The target is glycerol-3-phosphatase from Maricaulis, possibly a single domain of it: MRLDCEAVLFDMDGVLVNSNPAIEASWKAWCEVNGIDFAQMQPRLHGRKAVEVIRAFKPEADIEAEWQILIDQEMAMVGLTEPLPGAKDMLSALPEARWTIVTSAPLELARARLDAAGLPHPRLWVSARDVQRGKPAPDAFLLGAERLGHTPQDCLVIEDSRAGIEAALAGGFRSIMVGPDSETDPGASLRVLDLSGLTLFAGASGTLALATR

The starting binder is a nanobody: QVQLQESGGGLVQAGGSLRLSCATSTHLSNLNAVAWFRQAPGKEREFVAVLFSGVGYTDYANSVKNRFTISRDNAKNTVYLQMNSLKPEDTAVYYCAALTRNLRVRNPDTYDNWGQGTQVTVSS

Computed backbone of the complex, before any changes:
């Protein structure tokens, strides 16, 4: 299957870098300190902004202070971060103006993860502080498309989370879901295990395409 | 300067078990991570396992996953490597190393604090 586009919007964690286990470990530690059952949080965690999760499970908290605790814990583990299969080749092959990263992580942590993984940084970002509503709201992907100068219909979203694919659908984006089949797919256009399952083509008019190998 | 001392190496039959110890000269909370590396004859030092002192997260090389377990005893300032289902391919000198900064934990070149190593020999 082949999907044509003008630009690609990448989620970072679970798409470009293998950081999801460290993210979960940080939340488990936070839950332990706060007397919260991580099993109740886990289904609502993946792809979500940290401040929205904190507000849902500890609404009386100083949100910025709790968020900083989670950032510090994740930064302590940033040296574990490695690229996922196909991430380096894909980002290296894309024209710099034709892609961005749209992440629920704060910018400092996102940059540190790319550095640890040895991956190129995008020229433009969308990170946690750029939007008020996180995934599954479409706001972050809409902002990413706007910053690249394209309509949602001309972009492809690459995501590993249910919330992220829901955000893409809500914004009118086509999407590719990456990761094992255990994660529920709410309606992505294509599903692969990782980016090494995709081939990038440049069309005669300069249009990009991603296709299954 | 953090001092590290490995112990517990030896000769063991394939399928057997050993537990290595890494005693540190400082509280484990003063470290970001403690890792085990190994070096077989004629090969480069390779990552085995890591424990992050803060949240207690652990990670392993694929070759040892589900056979080796890294753990700690904070009261003794000691990190352990429990090695089960040992194979002849596990034969190596095992080193512990400590990292105080947030650097790549799988790369031996990022570590400034090393023990002298302990020999593990797995016979068939």
């Amino acid at each position: 299957m082949r999907l044509d586009c003008e630009a690609v919007l990448f989620d970072m964690d679970g798409v470009l870098v293998n950081s999801n286990p460290a993210i979960e470990a940080s939340w488990k530690a936070w839950c332990e300190v706060n007397g919260i059952d991580f099993a109740q949080m886990q289904p609502r965690l993946h792809g979500r902004k940290a401040v929205e999760v904190i507000r849902a499970f500890k609404p009386e908290a100083d949100i910025e202070a709790e968020w900083q605790i989670l950032i510090d814990q994740e930064m302590a583990m940033v040296g574990l971060t490695e690229p996922l299969p196909g991430a380096k080749d894909m980002l290296s092959a894309l024209p710099e103006a034709r892609w961005t990263i749209v992440t629920s992580a704060p910018l400092e942590l996102a940059r540190a993860r790319l550095d640890a993984a040895g991956l190129p940084h995008p020229r433009l970002w969308v990170s946690a502080r750029d939007v008020q509503r996180g995934k599954p709201a479409p706001d972050a992907f809409l902002l990413g498309a706007e910053r690249l100068g394209h309509t949602p219909q001309d972009c492809l979203v690459i995501e590993d989370s249910r919330a992220g694919i829901e955000a893409a659908l809500a914004g009118g984006f086509r999407s590719i879901m990456v990761g094992p089949d255990s994660e529920t797919d709410p309606g992505a256009s294509l599903r692969v295990l990782d980016l090494s399952g995709l081939t990038l083509f440049a069309g005669a008019s300069g249009t990009l395409a991603l296709a299954t190998r | 300067q953090v001092q590290l001392q490995e112990s517990g190496g030896g000769l063991v039959q394939a399928g057997g078990s050993l537990r290595l110890s890494c005693a540190t000269s400082t509280h484990l909370s003063n470290l970001n991570a403690v890792a085990w590396f190994r070096q077989a004859p004629g090969k480069e030092r390779e990552f085995v396992a890591v424990l992050f002192s803060g949240v207690g997260y652990t990670d392993y090389a694929n070759s040892v996953k589900n056979r080796f377990t890294i753990s700690r005893d904070n009261a003794k300032n000691t990190v352990y490597l429990q090695m089960n289902s040992l194979k002849p391919e596990d034969t190596a000198v095992y080193y512990c190393a400590a990292l105080t900064r947030n650097l790549r934990v799988r790369n031996p070149d990022t570590y400034d604090n090393w023990g002298q190593g302990t020999q593990v020999t797995v016979s068939s």

Residues are numbered sequentially along each chain, without an antibody scheme. The site is largely helical: target A25, A76, M77 and L80 offer a nonpolar surface to the binder's CDR2, while the G79 backbone and the acidic loop residue E82 face CDR3. All structures and outcomes here are predictions, with no affinity measurements behind them.

The first mutant is Y57I/R104K. Binder Y57 rests on target A25, M77 and L80, and R104 hydrogen-bonds to the target backbone at D115 and A116. The pair ranks far lower than the start. It cannot be placed reliably, and neither mutation can be blamed alone.

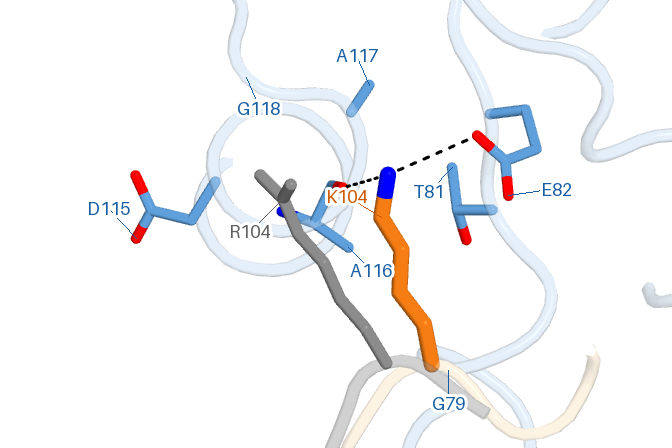
R104K near target G79, E82, D115 and A116, with the old side chain gray, the new one orange and the target blue. Only one of the repeated predictions is pictured each time, with dashes for its possible hydrogen bonds; the text counts only contacts that most of the models share.

F52D replaces a ring lying against target A76, M77 and L80. It is predicted to be strongly deleterious. No dependable pose emerges, plausibly because burying a carboxylate on this nonpolar patch strips away its water without offering a partner.

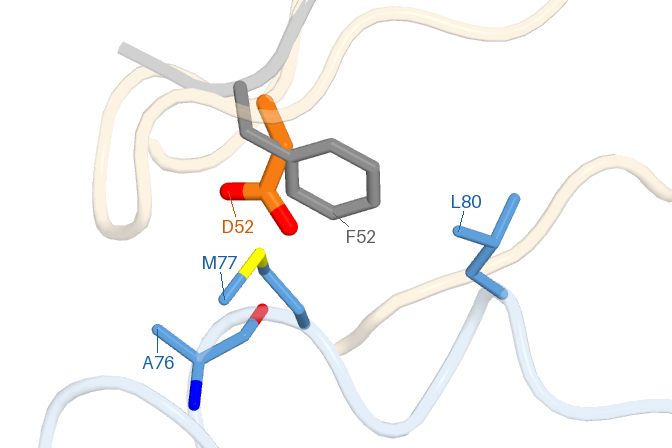
F52D, overlaid on the earlier pose, with target A76, M77 and L80.

Y57R/D59N changes the tyrosine covering target A25, M77 and L80, and an aspartate touching L80. This mutant ranks far below the start. Its placement is uncertain; arginine's charge may suit that surface poorly.

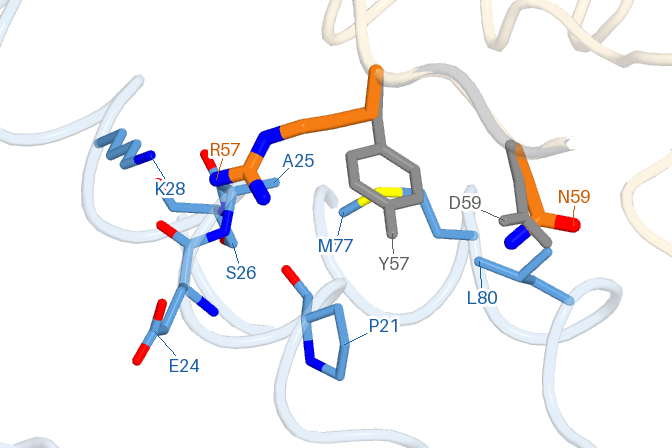
Y57R/D59N, overlaid on the earlier pose, with target A25, M77 and L80.

R106Y exchanges an arginine salt-bridged to target E82. The mutation is predicted to be very harmful. The binder finds no convincing position, perhaps because neutral tyrosine cannot replace the charge pair.

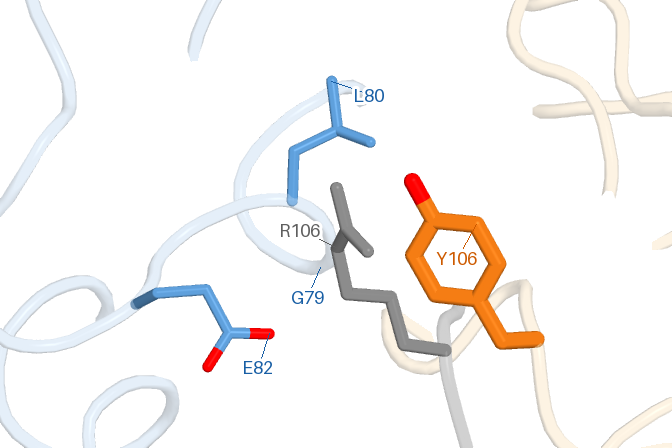
R106Y beside target G79, L80 and E82.

In Y57M/D59Y/L103G, the old tyrosine meets target A25, M77 and L80, the aspartate meets L80, and the leucine grazes G79. The mutant ranks far higher and becomes the running best. M57 keeps target A25 and M77, Y59 lies on L80, and G103 still grazes G79, while R104 loses its hydrogen bond to A116. An aromatic ring probably suits L80 better than a carboxylate, though the three mutations share the credit.

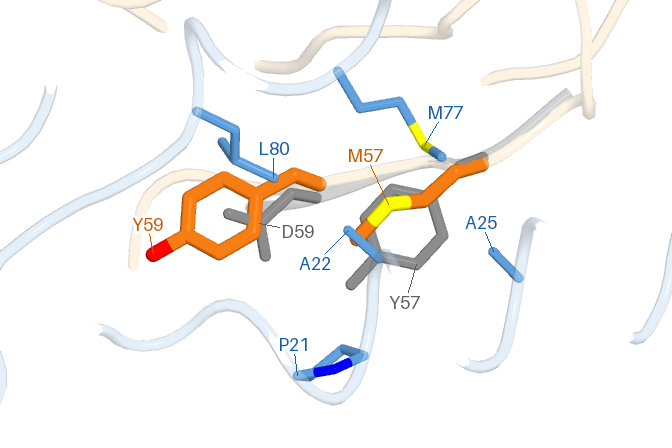
Y57M/D59Y with target P21, A25, M77 and L80.

F52I/R106L alters the ring on target M77 and L80, and an arginine that now touches L80, hydrogen-bonds to its backbone and pairs with E82. The combination is predicted to be highly deleterious. No trustworthy pose results. Leucine can make neither polar interaction, and losing the ring may add to the cost.

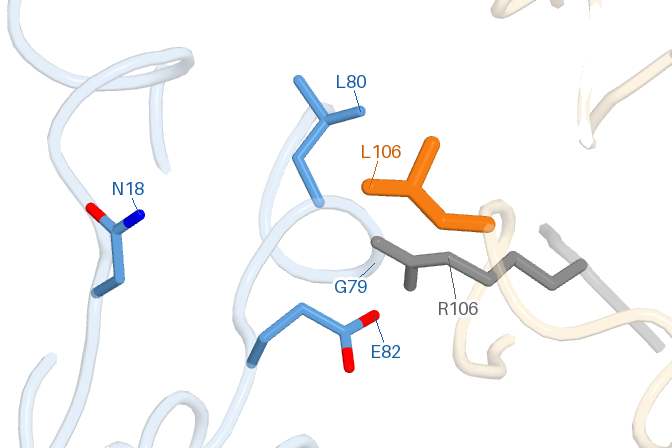
R106L with target N18, G79, L80 and E82.

N32Y/R104H changes an asparagine with no stable contact and an arginine now only brushing target G79 and A116. It ranks far below the running best. Yet Y32 touches target A76 and hydrogen-bonds to the A76 and G79 backbones, while H104 stays marginal. These contacts do not explain the drop.

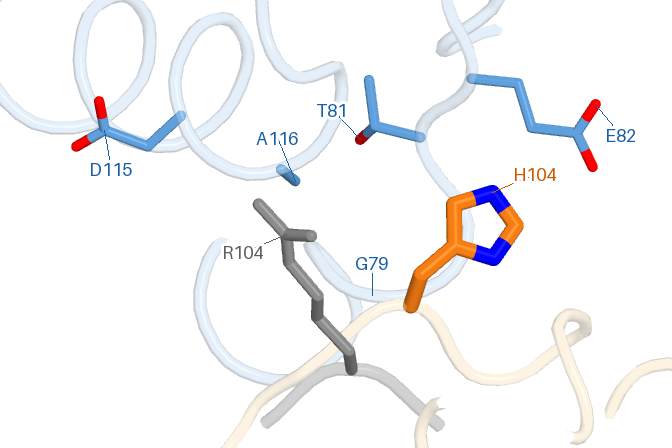
R104H near target G79, T81 and A116.

N32K/S53L replaces two residues that make no lasting contact with the target. It is predicted to be beneficial and becomes the running best. Neither new side chain engages the target steadily either, so the reason is unclear.

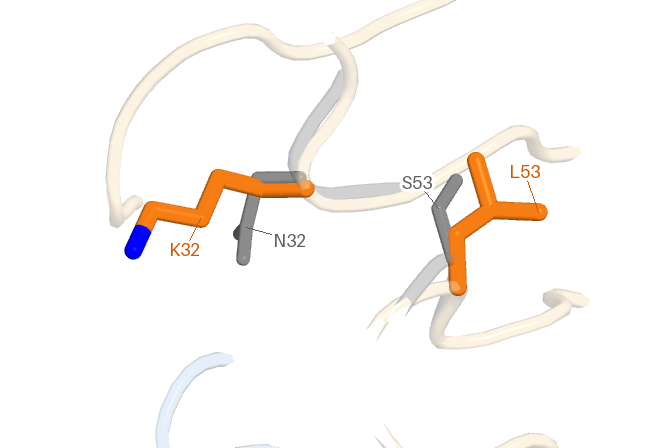
N32K/S53L, with the old binder overlaid on the new pose and no target residue close enough to draw.

G54K adds a side chain at a CDR2 position with no regular target partner. The mutant ranks higher and is carried forward. K54 also lacks a partner, but binder R106 regains its salt bridge to target E82, which the previous design lacks. Any benefit is probably indirect.

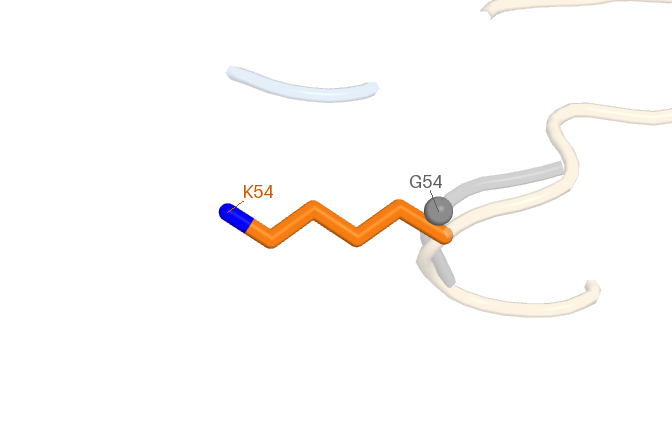
G54K, with no target residue within drawing range.

Y59V/R104S removes a ring now lying on target P21 and L80, and an arginine that now pairs with E82 and touches P83. Together they are predicted to be very harmful. V59 keeps only L80, S104 skims G79, and the pose shifts, with binder V105 losing its backbone hydrogen bond to G79. The shorter side chains likely cannot span the site.

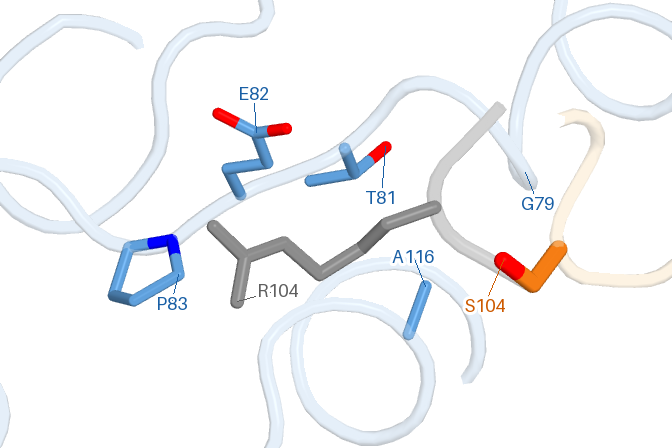
R104S with target G79, E82 and P83.

F52M/R106K swaps the ring on target M77 and L80, and the arginine holding L80 and E82. It ranks much lower. Although nonpolar character and charge are conserved, the binder cannot be confidently placed, suggesting that shape matters at one or both positions.

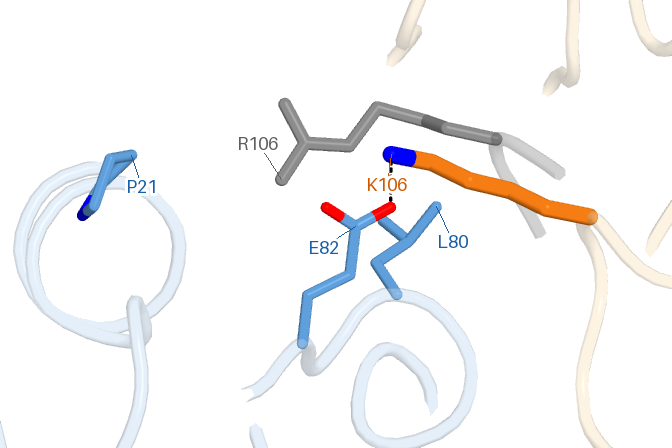
R106K beside target P21, L80 and E82.

F52M alone changes the same contact with target M77 and L80, leaving binder R106 intact. It is predicted to be strongly deleterious. Again no reliable pose appears; a flexible chain is probably a poor substitute for a flat ring. Since this mutation suffices for a large loss, the effect of R106K remains unknown.

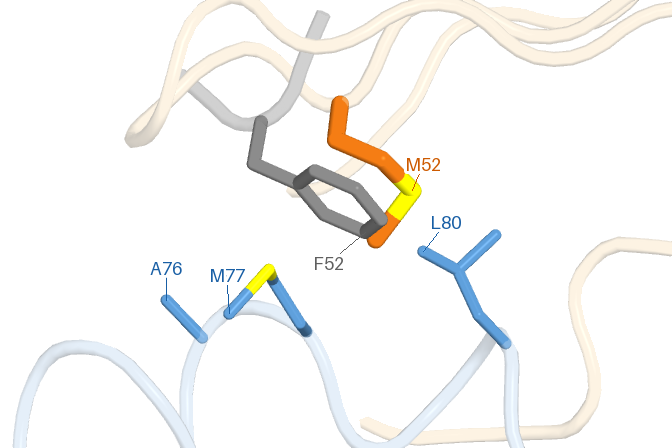
F52M with target A76, M77 and L80.

L53W/Y59D/G103L changes a leucine without steady contacts, the tyrosine on target P21 and L80, and a glycine grazing G79. The trio ranks far lower. W53 stays unengaged, D59 loses P21, and L103 brushes G79, D115 and A116. Target L80 also loses its contact with binder V105 and its hydrogen bond from R106. Undoing two earlier mutations may be the cause, but tryptophan's part cannot be separated.

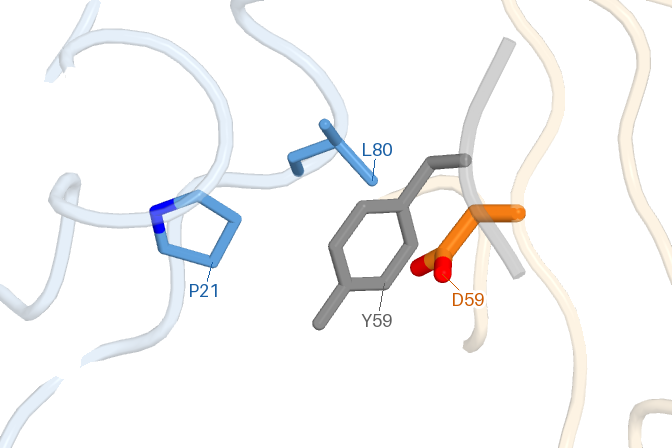
Y59D beside target P21 and L80.

R104H/V105A replaces the arginine on target E82 and P83, and a valine that sits against G79 and L80 with a backbone hydrogen bond to G79. This is predicted to be very harmful. H104 rests on target A116 without the salt bridge, and A105 scarcely reaches G79 and L80. Valine's bulk may help hold its backbone in bonding position.

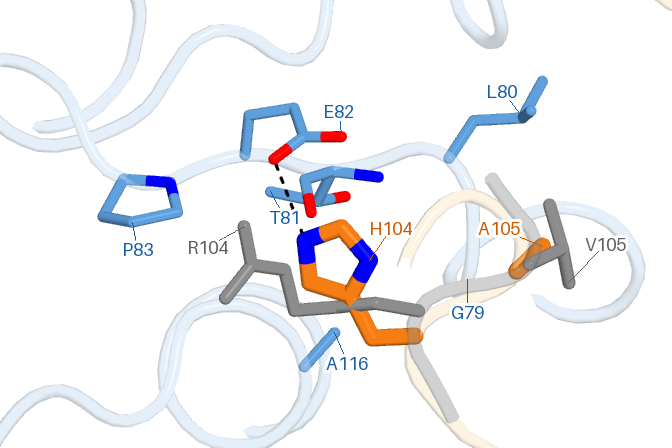
R104H/V105A with target G79, L80, E82, P83 and A116.

Y59R puts a long cation in place of the ring on target P21 and L80. It ranks far below the running best. R59 retains only L80, the binder shifts, and its R104 loses the salt bridge to E82. Like valine and aspartate, arginine misses P21, suggesting that tyrosine steadies the pose by bridging both target residues.

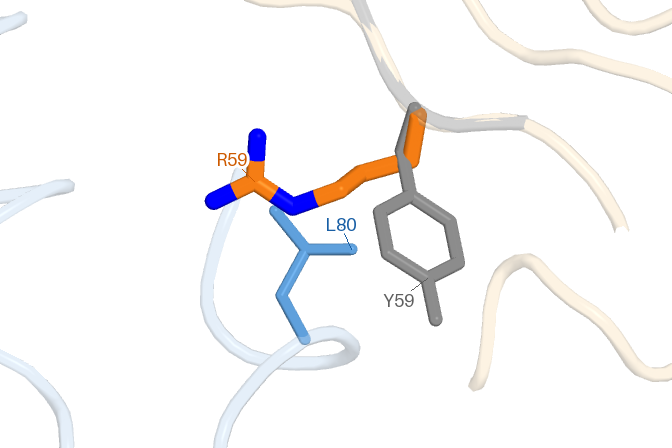
Y59R and target L80, with the old binder overlaid on the new pose.

F52Y/G103I adds a hydroxyl to the ring on target M77 and L80 and enlarges the glycine near G79. The mutant ranks lower. Y52 keeps both contacts and adds A76, I103 meets A116, and CDR3 gains hydrogen bonds to the target backbone, so the contacts leave the decline unexplained. Keeping a ring may be why the loss is milder than with other replacements of F52.

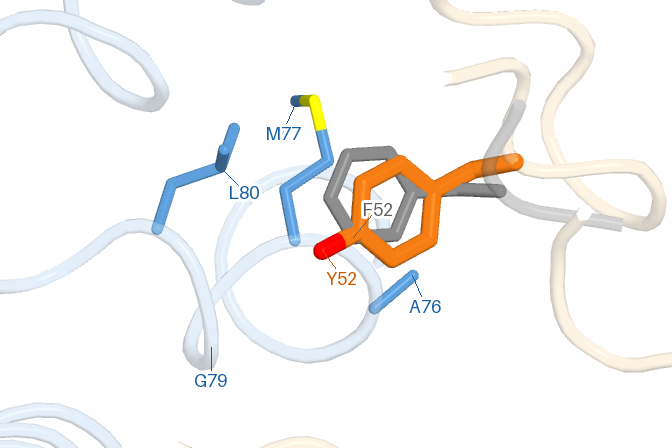
F52Y with target A76, M77, G79 and L80.

The overall best carries N32K/S53L/G54K/Y57M/D59Y/L103G, ranks far higher than the start, and has a confidently predicted interface: QVQLQESGGGLVQAGGSLRLSCATSTHLSNLKAVAWFRQAPGKEREFVAVLFLKVGMTYYANSVKNRFTISRDNAKNTVYLQMNSLKPEDTAVYYCAALTRNGRVRNPDTYDNWGQGTQVTVSS

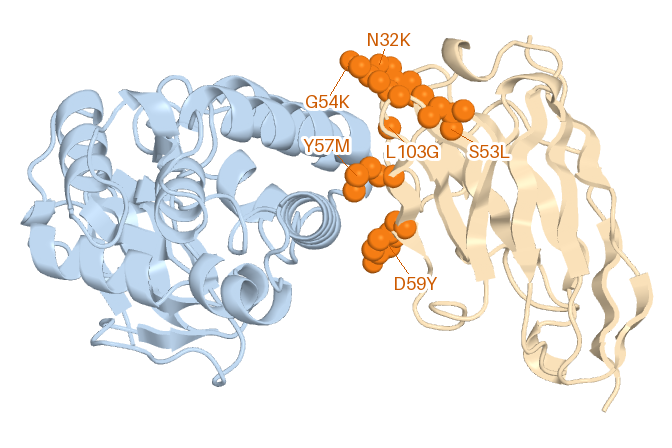
The final complex, with the target pale blue, the binder pale orange and side chains that differ from the start as orange spheres.

The predictions favor a binder that covers target M77 and L80 with nonpolar CDR2 side chains: phenylalanine at 52, methionine at 57 reaching A25 and Q73, and tyrosine at 59 spanning P21 and L80, with V55 alongside on A76. Single mutations support F52 and Y59, whereas M57 and G103 arrive only as part of a group. In CDR3, the favored arrangement has V105 against target G79 and L80, its backbone bonded to G79, flanked by arginines at 104 and 106 that pair with E82. Binder K54 and the K32/L53 pair appear helpful without steady contacts. The predictions argue against charge on the nonpolar patch, losing the rings at 52 or 59, and neutral replacements for the two arginines, and added contacts alone do not ensure a higher rank.